# A nanobody interface on an Aeropyrum undecaprenyl-diphosphate synthase

A phenylalanine near the end of a target helix met side chains from both the framework and CDR2 of the starting design, a 119-residue nanobody. A second helix and a nearby strand faced CDR3. The target was tritrans,polycis-undecaprenyl-diphosphate synthase (geranylgeranyl-diphosphate specific) from Aeropyrum.

Target sequence: MGQPRAIGIIPDGNRRWASLRGENLYIAYYTGYRNVKRILTYIRDFYPAIRSVYLYVLSRDNCSKRSRAELSILYRIMRRSIERDIAEIEKGGASLVIVGDINHPNLPDNIRESLAPYHFDMYLKKGSLPDGRRVVAGLCYDPFWEIEHYTPKTLPSRLLDEIDLVIRTGGEKRLSSFFPLLTRYAELYFIDKLWPDFTREDLDRAVQWFSTRRRPMGR

Starting nanobody: QVQLQESGGGLVQAGGSLRLSCAASGITSSNYLMAWYRQTPGKQRERIAIIHNNGSTGYVDSVKGRFTISRDDAKNTMYLQMNSLIPEDTAVYYCNLRIIEGQSSEDFWGRGTQVTVSS

Here is the predicted structure of the unmutated complex.
Amino acid sequence: MGQPRAIGIIPDGNRRWASLRGENLYIAYYTGYRNVKRILTYIRDFYPAIRSVYLYVLSRDNCSKRSRAELSILYRIMRRSIERDIAEIEKGGASLVIVGDINHPNLPDNIRESLAPYHFDMYLKKGSLPDGRRVVAGLCYDPFWEIEHYTPKTLPSRLLDEIDLVIRTGGEKRLSSFFPLLTRYAELYFIDKLWPDFTREDLDRAVQWFSTRRRPMGR
Amino acid sequence: QVQLQESGGGLVQAGGSLRLSCAASGITSSNYLMAWYRQTPGKQRERIAIIHNNGSTGYVDSVKGRFTISRDDAKNTMYLQMNSLIPEDTAVYYCNLRIIEGQSSEDFWGRGTQVTVSS
């Protein structure tokens, strides 16, 4: 059995992690953000066969339904870090691909402007997706939005790698609209740990678990 | 019981090469992974190279292109070829074996071998 070629990560539990510790939401989301960086670096270094990592940053429902105060915390972290993080991804030999409604009215203009060059639509306009490894971030993403915004030949879910393994932290055993067209044959690894507590060792165990799965893929 | 024994460490001048070996015994599972870690005084042990069941390898950025991990399954021995050594490579090097049992795993460690790179 082999390693997954594409993994999806749903890093849930940041708000609960903070609540259990008496910490504010800024600490929760910042700690979660730091852990995303740590895990991405770990995958880059030790799992080069993994070509695509999908991250569920925000669903479209999150962008619409979370308070402006909560969203402002997330956007503040993004504003302070986004250009540096993109540069690190690219120096590491990967490309960032943003999938989702970055024109959502609750997404600040400066975030939209910083991310627009890396949006799936920009790559589609240029005629090709990046070769090599990809970090795919779902930002204000919804599958019905995807189906309505693209043609059948131009869907992100048509043109991006199918996800082999989904890892979700936080104890919930559901996908919450995470790329349903890309997860059709994904192995689903649900763990009770909250995202800030998810370790590099936990990632190793998830990938090893995947390698033991029998995957007929419809056969 | 799984036992791991590192060998091949020593003193080498900058630009030189060393080959580390890790002999494994007592393995009762066919599903395991092997890795090399290193540790400098006052710092946490870090994984620097891994070899997966399918033979693919991975490296931390600081050793890519200079170090090569390999495995001889017939001898239950893992190797680390270290080329173009620099003083920053000075550390104790540890062999690691991880046995996989379903969704859990167990790590075994060697005692370590010292590598010293002089300038």
């Amino acid at each position: 059995m082999g390693q997954p070629r594409a993994i999806g990560i749903i890093p849930d539990g940041n708000r609960r992690w903070a609540s259990l510790r008496g910490e504010n939401l800024y600490i929760a989301y910042y700690t979660g953000y730091r852990n995303v960086k740590r895990i991405l670096t770990y995958i880059r270094d030790f799992y080069p066969a993994i070509r695509s990592v999908y991250l569920y940053v925000l669903s479209r429902d999150n962008c619409s339904k979370r308070s402006r105060a909560e969203l402002s915390i997330l956007y503040r972290i993004m504003r302070r870090s986004i250009e540096r993080d993109i540069a690190e991804i690219e120096k590491g030999g990967a490309s960032l691909v943003i999938v989702g409604d970055i024109n959502h009215p609750n997404l600040p203009d400066n975030i939209r402007e910083s991310l627009a060059p890396y949006h799936f639509d920009m790559y589609l306009k240029k005629g090709s997706l990046p070769d090599g490894r990809r970090v795919v971030a779902g930002l204000c993403y919804d599958p019905f939005w995807e189906i309505e915004h693209y043609t059948p030949k131009t869907l992100p879910s048509r043109l991006l790698d199918e996800i082999d393994l989904v890892i979700r932290t936080g104890g919930e055993k559901r996908l919450s609209s995470f790329f349903p067209l890309l997860t059709r044959y994904a192995e689903l690894y649900f763990i009770d740990k909250l995202w800030p507590d998810f370790t590099r060792e936990d990632l190793d165990r998830a990938v090893q678990w995947f390698s033991t799965r029998r995957r007929p893929m419809g056969r | 019981q799984v036992q791991l024994q590192e060998s091949g460490g020593g003193l080498v001048q900058a630009g030189g090469s060393l080959r580390l070996s890790c002999a494994a015994s007592g393995i009762t599972s066919s599903n395991y992974l092997m890795a090399w870690y290193r540790q400098t005084p006052g710092k946490q042990r870090e994984r620097i190279a891994i070899i997966h069941n399918n033979g693919s390898t991975g490296y931390v950025d600081s050793v890519k292109g200079r170090f090569t991990i390999s495995r001889d399954d017939a001898k239950n021995t893992m190797y680390l070829q270290m080329n173009s050594l620099i003083p920053e490579d000075t550390a104790v090097y540890y062999c690691n074996l991880r046995i996989i049992e379903g969704q859990s795993s167990e790590d075994f460690w060697g005692r370590g071998t010292q590598v010293t790179v002089s300038s």

All structures and binding outcomes here were predicted by computation, and none was measured. Residues are numbered sequentially along each chain, not by an antibody convention. Each mutant carried one substitution in the nanobody and was compared with the baseline, the best design up to that point.

## The CDR2 and CDR3 contact patches

G58H replaced a CDR2 glycine that only grazed target D45, F46 and P48. The result was a large predicted loss. The mutant could not be placed on the target with confidence, possibly because an imidazole ring needed more room than this position offered.

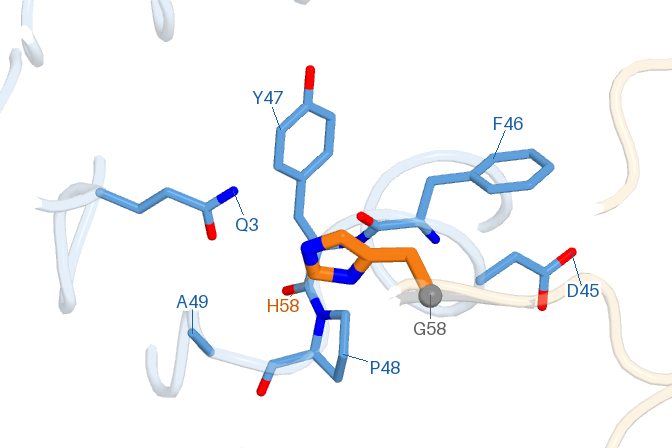
G58H is overlaid on the baseline pose near target D45, F46 and P48, with the old residue in gray, the new one in orange and target residues in blue. The close-ups each come from a single predicted structure, whose polar contacts are dashed; the text follows the consensus of the predictions, so the two can differ.

In CDR3, Q103M changed a glutamine that lay against target Y189 and W209. This substitution was expected to hurt. No reliable binding mode emerged. Methionine often suits aromatic neighbors, so the loss suggested that the polar end of glutamine mattered here.

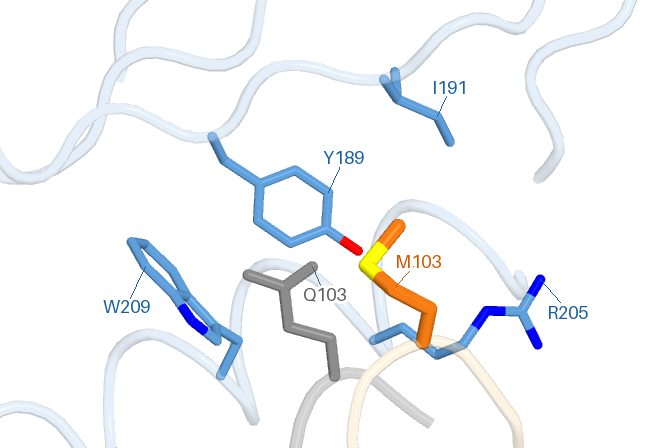
Q103M is shown with target Y189, I191, R205 and W209.

Q103R exchanged the same glutamine, beside target Y189 and W209, for arginine. It was predicted to be helpful, and the mutant became the baseline. The arginine stayed against Y189 and formed a hydrogen bond to the backbone of target F190. Its long side chain, tipped with hydrogen-bond donors, probably reached a part of the strand that glutamine could not.

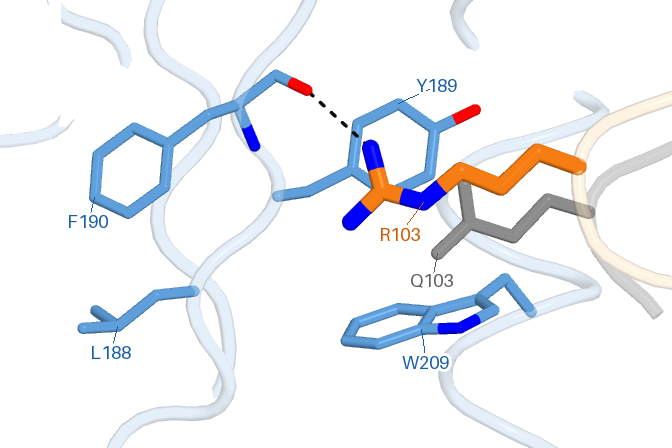
Q103R is shown with target L188, Y189, F190 and W209.

Next door, G102M added a side chain to a glycine in marginal contact with target W209. It was expected to hurt badly. The modelled complex was too uncertain to interpret, but the loop may have needed either the small size of glycine or its unusual backbone freedom.

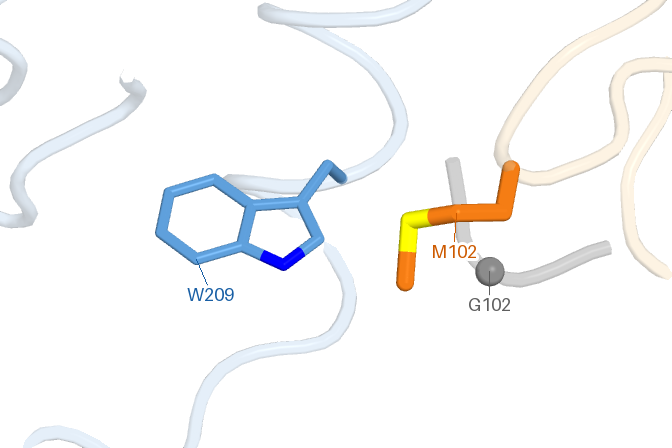
G102M appears beside target W209.

S105Y replaced a CDR3 serine that rested against target R205 and hydrogen-bonded to it. A large predicted loss followed. With no dependable structure to inspect, a plausible reading was that the bulky ring could not reproduce the short-range polar contact of serine.

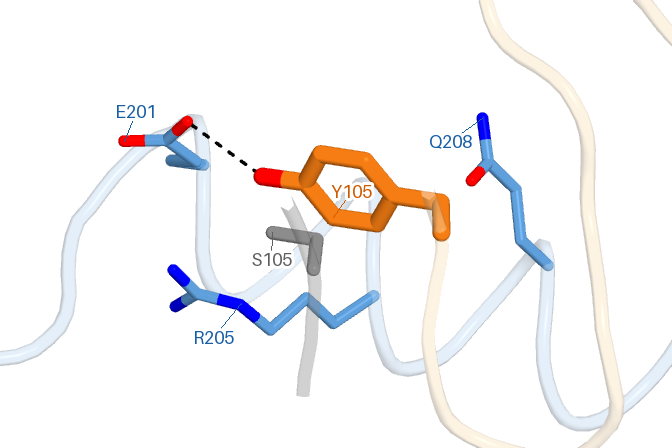
S105Y is shown with target E201, R205 and Q208.

R103E reversed the charge of the arginine that contacted target Y189 and the F190 backbone. The substitution was predicted to be harmful, and arginine was retained. Glutamate lost both interactions and merely brushed target R205. A carboxylate cannot donate a hydrogen bond to a backbone carbonyl. Together with the methionine result, this suggested that the position preferred a donor, which both glutamine and arginine provide.

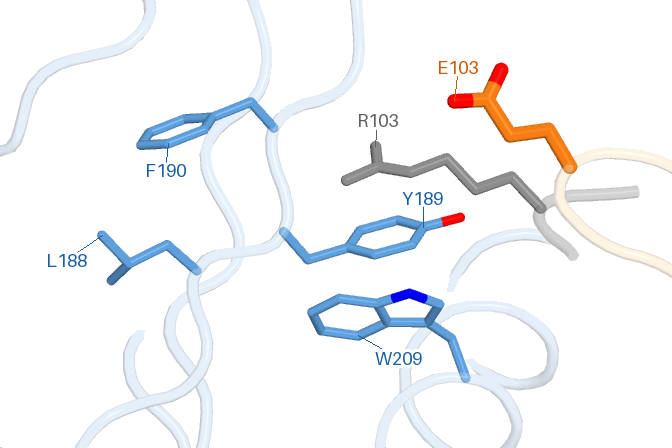
R103E is shown with target L188, Y189, F190 and W209.

Back in CDR2, S56K lengthened a serine that made only glancing contact with target Q3. This was expected to hurt severely. The mutant had no well-defined position on the target, so contacts offered no explanation, although a long, charged side chain may have been hard to accommodate.

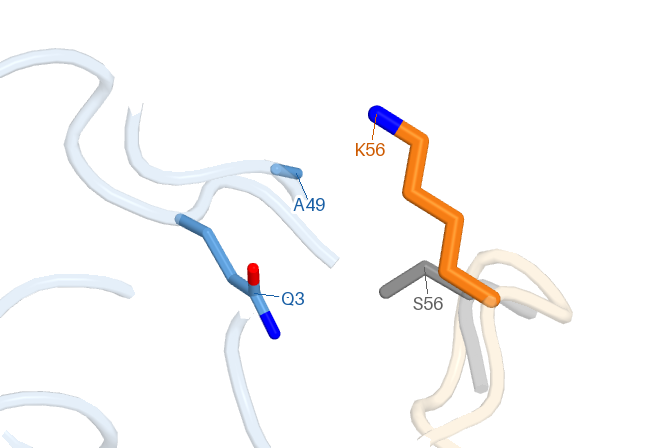
S56K appears with target Q3 and A49.

## The target helix around D204 and Q208

R98F replaced a CDR3 arginine that leaned on target E201 and formed a salt bridge with D204. It produced a predicted gain and was carried forward alongside Q103R. The phenylalanine lay across target E201, D204 and R205, and elsewhere binder K64 no longer sat near the like-charged target R44. Charged side chains have nonpolar stems, and covering these with a ring may have been worth more than the salt bridge, especially as binder R47 already paired with D204.

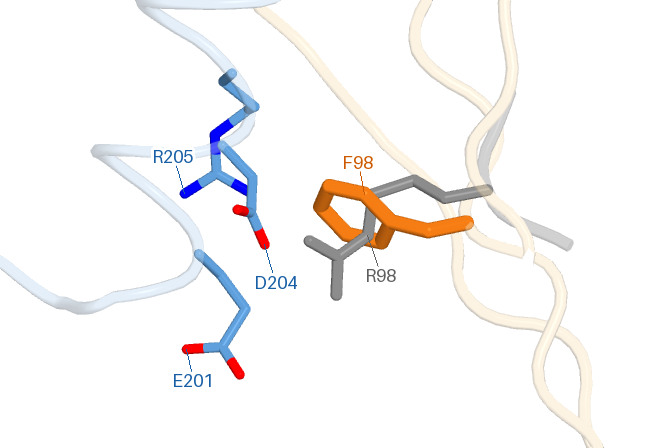
R98F is shown with target E201, D204 and R205.

L33W enlarged a CDR1 leucine seated against target D204 and Q208. The predicted loss was large. Tryptophan reached target Y47, V207 and Q208, and binder I100 picked up target T212. However, binder N31 lost its hydrogen bond to Q208, binder F98 lost contact with E201 and D204, and binder K64 again approached target R44. The large ring probably made room for itself by shifting its neighbors along the helix.

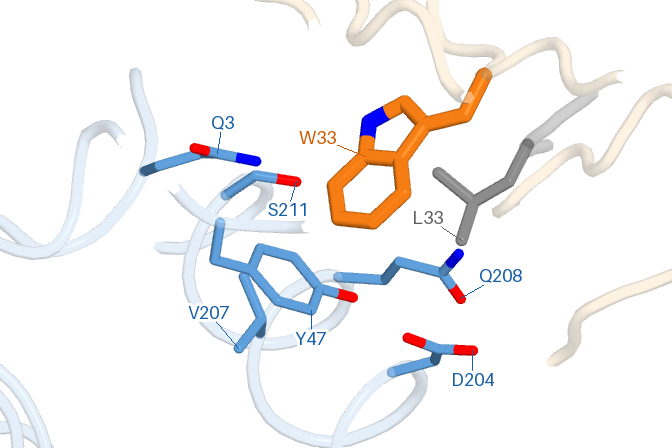
L33W is shown among target Y47, D204, V207 and Q208.

## The F46–P48 segment and the neighboring helix

S56V put a small branched side chain in place of the serine that skimmed target Q3. It was expected to help and joined R98F and Q103R in the baseline. Valine settled against target P48, and the gain came even though binder K64 moved back near target R44. A compact nonpolar group probably matched the proline ring better than either polar serine or long, charged lysine.

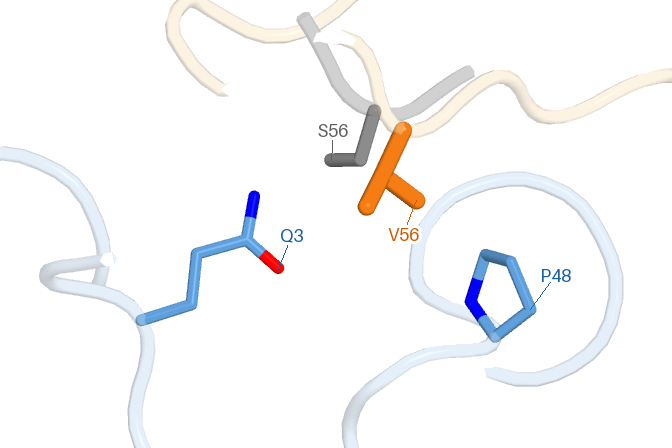
S56V appears with target Q3 and P48.

L33I swapped the leucine touching target D204 and Q208 for its isomer. The outcome was a predicted loss. Isoleucine kept the same partners, while binder N31, V60 and I100 gained contacts with target T212, F46 and R205, respectively. These contacts did not explain the loss, though both substitutions at this position were consistent with a preference for the shape of leucine.

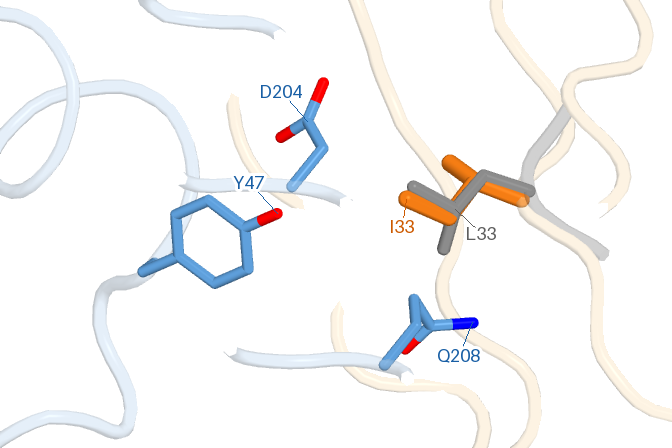
L33I is shown with target Y47, D204 and Q208.

Y59K altered a CDR2 tyrosine whose backbone was hydrogen-bonded to the backbone of target D45. It was predicted to be harmful. The backbone bond survived and binder V60 gained contact with target F46, but binder K64 lost its salt bridge to D45, along with its proximity to R44. The added positive charge may have pushed K64 away from its acidic partner.

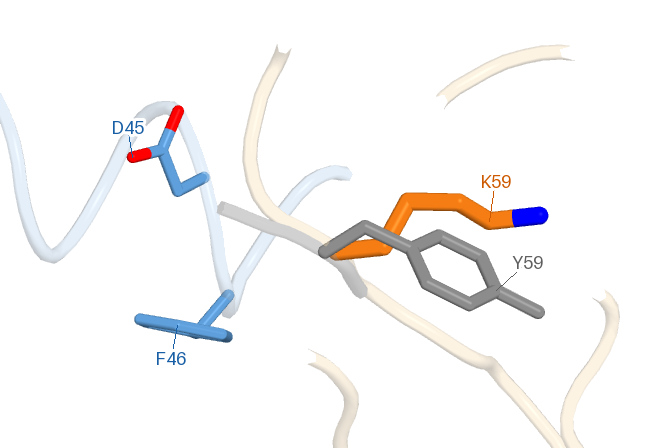
Y59K appears beside target D45 and F46.

I50E introduced an acid in place of the CDR2 isoleucine that rested on target F46. This substitution was predicted to be very harmful. No trustworthy complex was obtained. The likely cost was twofold: a hydrophobic contact was removed, and a carboxylate would have had to shed water to sit against the ring.

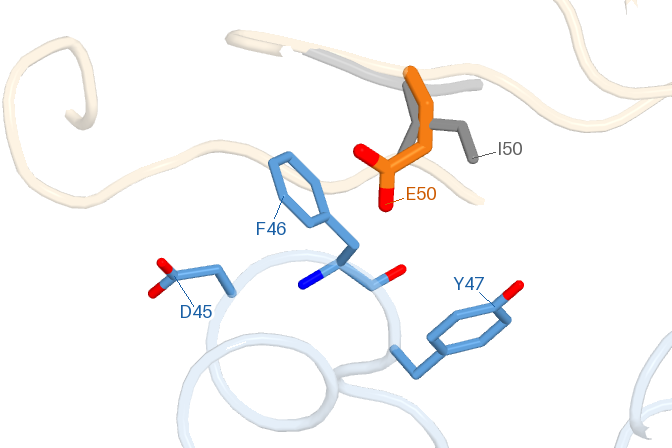
I50E is overlaid on the baseline pose with target D45, F46 and Y47.

## CDR3 near W209 and CDR2 near D45

G102L placed leucine at the CDR3 glycine that lay just within reach of target W209. It gave a large predicted loss, and the binding mode was left unresolved. The similar outcomes for branched leucine and flexible methionine suggested that the loop tolerated little bulk here, or depended on a conformation available to glycine.

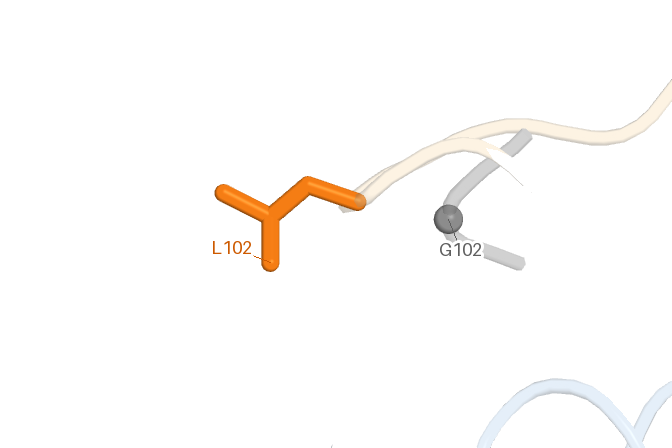
G102L is shown with no target residue near enough to be drawn.

I100V trimmed one carbon from a CDR3 isoleucine in contact with target Q208. A predicted gain made this mutant the new baseline. Valine touched both R205 and Q208. In CDR1, binder N31 gained hydrogen bonds to target S211 and the Q208 backbone, as well as contact with T212. The smaller side chain may have let both loops sit closer to the helix.

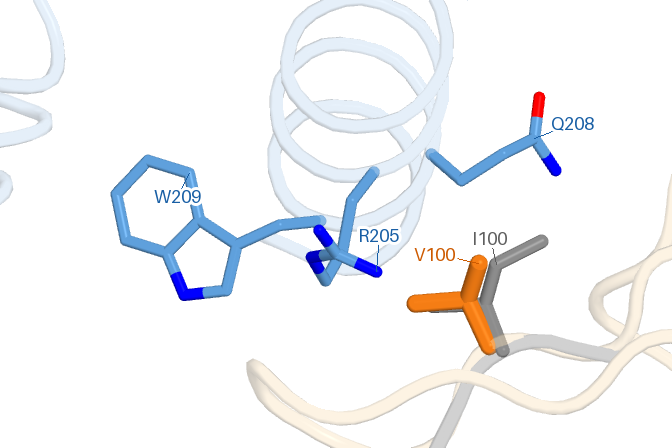
I100V is shown with target R205, Q208 and W209.

G58A added a methyl group to the CDR2 glycine that lightly contacted target D45, F46 and P48. It was expected to hurt, and glycine was kept. Alanine pressed against F46 and P48, and binder N31 and V60 gained contacts with target Q208 and F46, respectively. However, binder Y59 lost its backbone hydrogen bond to target D45, and binder R103 lost contact with target W209. Even a methyl seemed enough to hold the backbones apart, consistent with the greater loss for histidine.

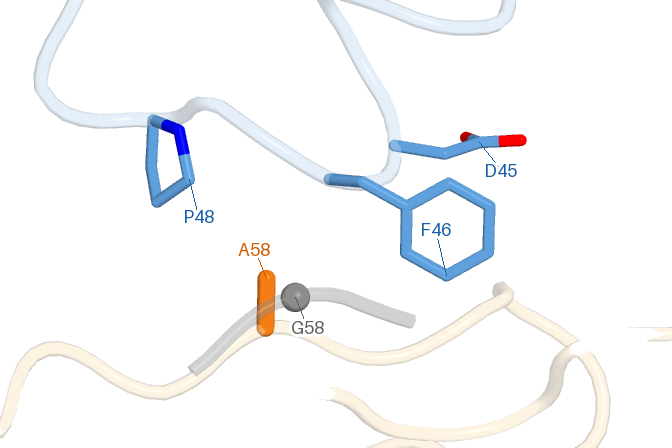
G58A is shown with target D45, F46 and P48.

## The interface as a whole

The best design combined S56V, R98F, I100V and Q103R, and represented a large predicted gain over the starting nanobody.

Final nanobody: QVQLQESGGGLVQAGGSLRLSCAASGITSSNYLMAWYRQTPGKQRERIAIIHNNGVTGYVDSVKGRFTISRDDAKNTMYLQMNSLIPEDTAVYYCNLFIVEGRSSEDFWGRGTQVTVSS

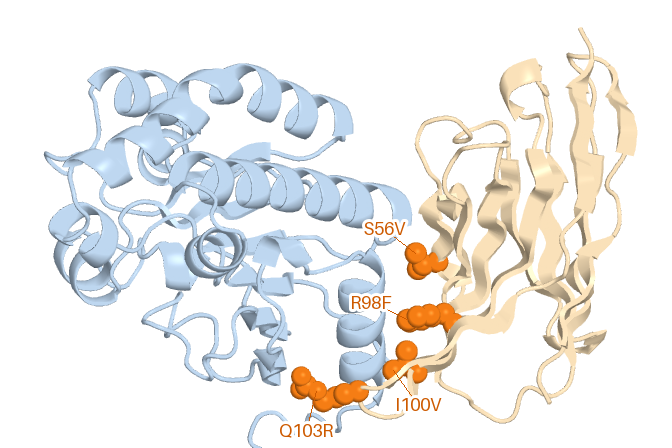
The final complex is shown with the target in pale blue, the nanobody in pale orange and the side chains that differ from the start as orange spheres.

Around target F46 and P48, the predictions favored compact nonpolar side chains and a close backbone approach. Binder I50 covered F46, V56 met P48 and A49, and G58 appeared to leave room for the backbone bond between binder Y59 and target D45. Polar contacts surrounded this patch: binder R47 with target Y42 and D204, binder H52 with target Q3 and the F46 backbone, and binder K64 with target D45. Those three binder residues were never substituted, so their importance remained untested.

Along the target helix from D204 to T212, the predictions favored fit over added bulk: leucine at binder position 33, phenylalanine at 98 and valine at 100, with small hydrogen-bonding residues at 31 and 105. At the strand bearing target Y189 and F190, they favored a long hydrogen-bond donor, arginine, at binder position 103.

The predictions disfavored side chains at binder glycines 58 and 102, an acid at 50 or 103, methionine at 103, lysine at 56 or 59, isoleucine at 33, and large aromatic rings at 33 or 105. Added contacts alone did not ensure a predicted gain, particularly when neighboring hydrogen bonds or salt bridges were lost in exchange.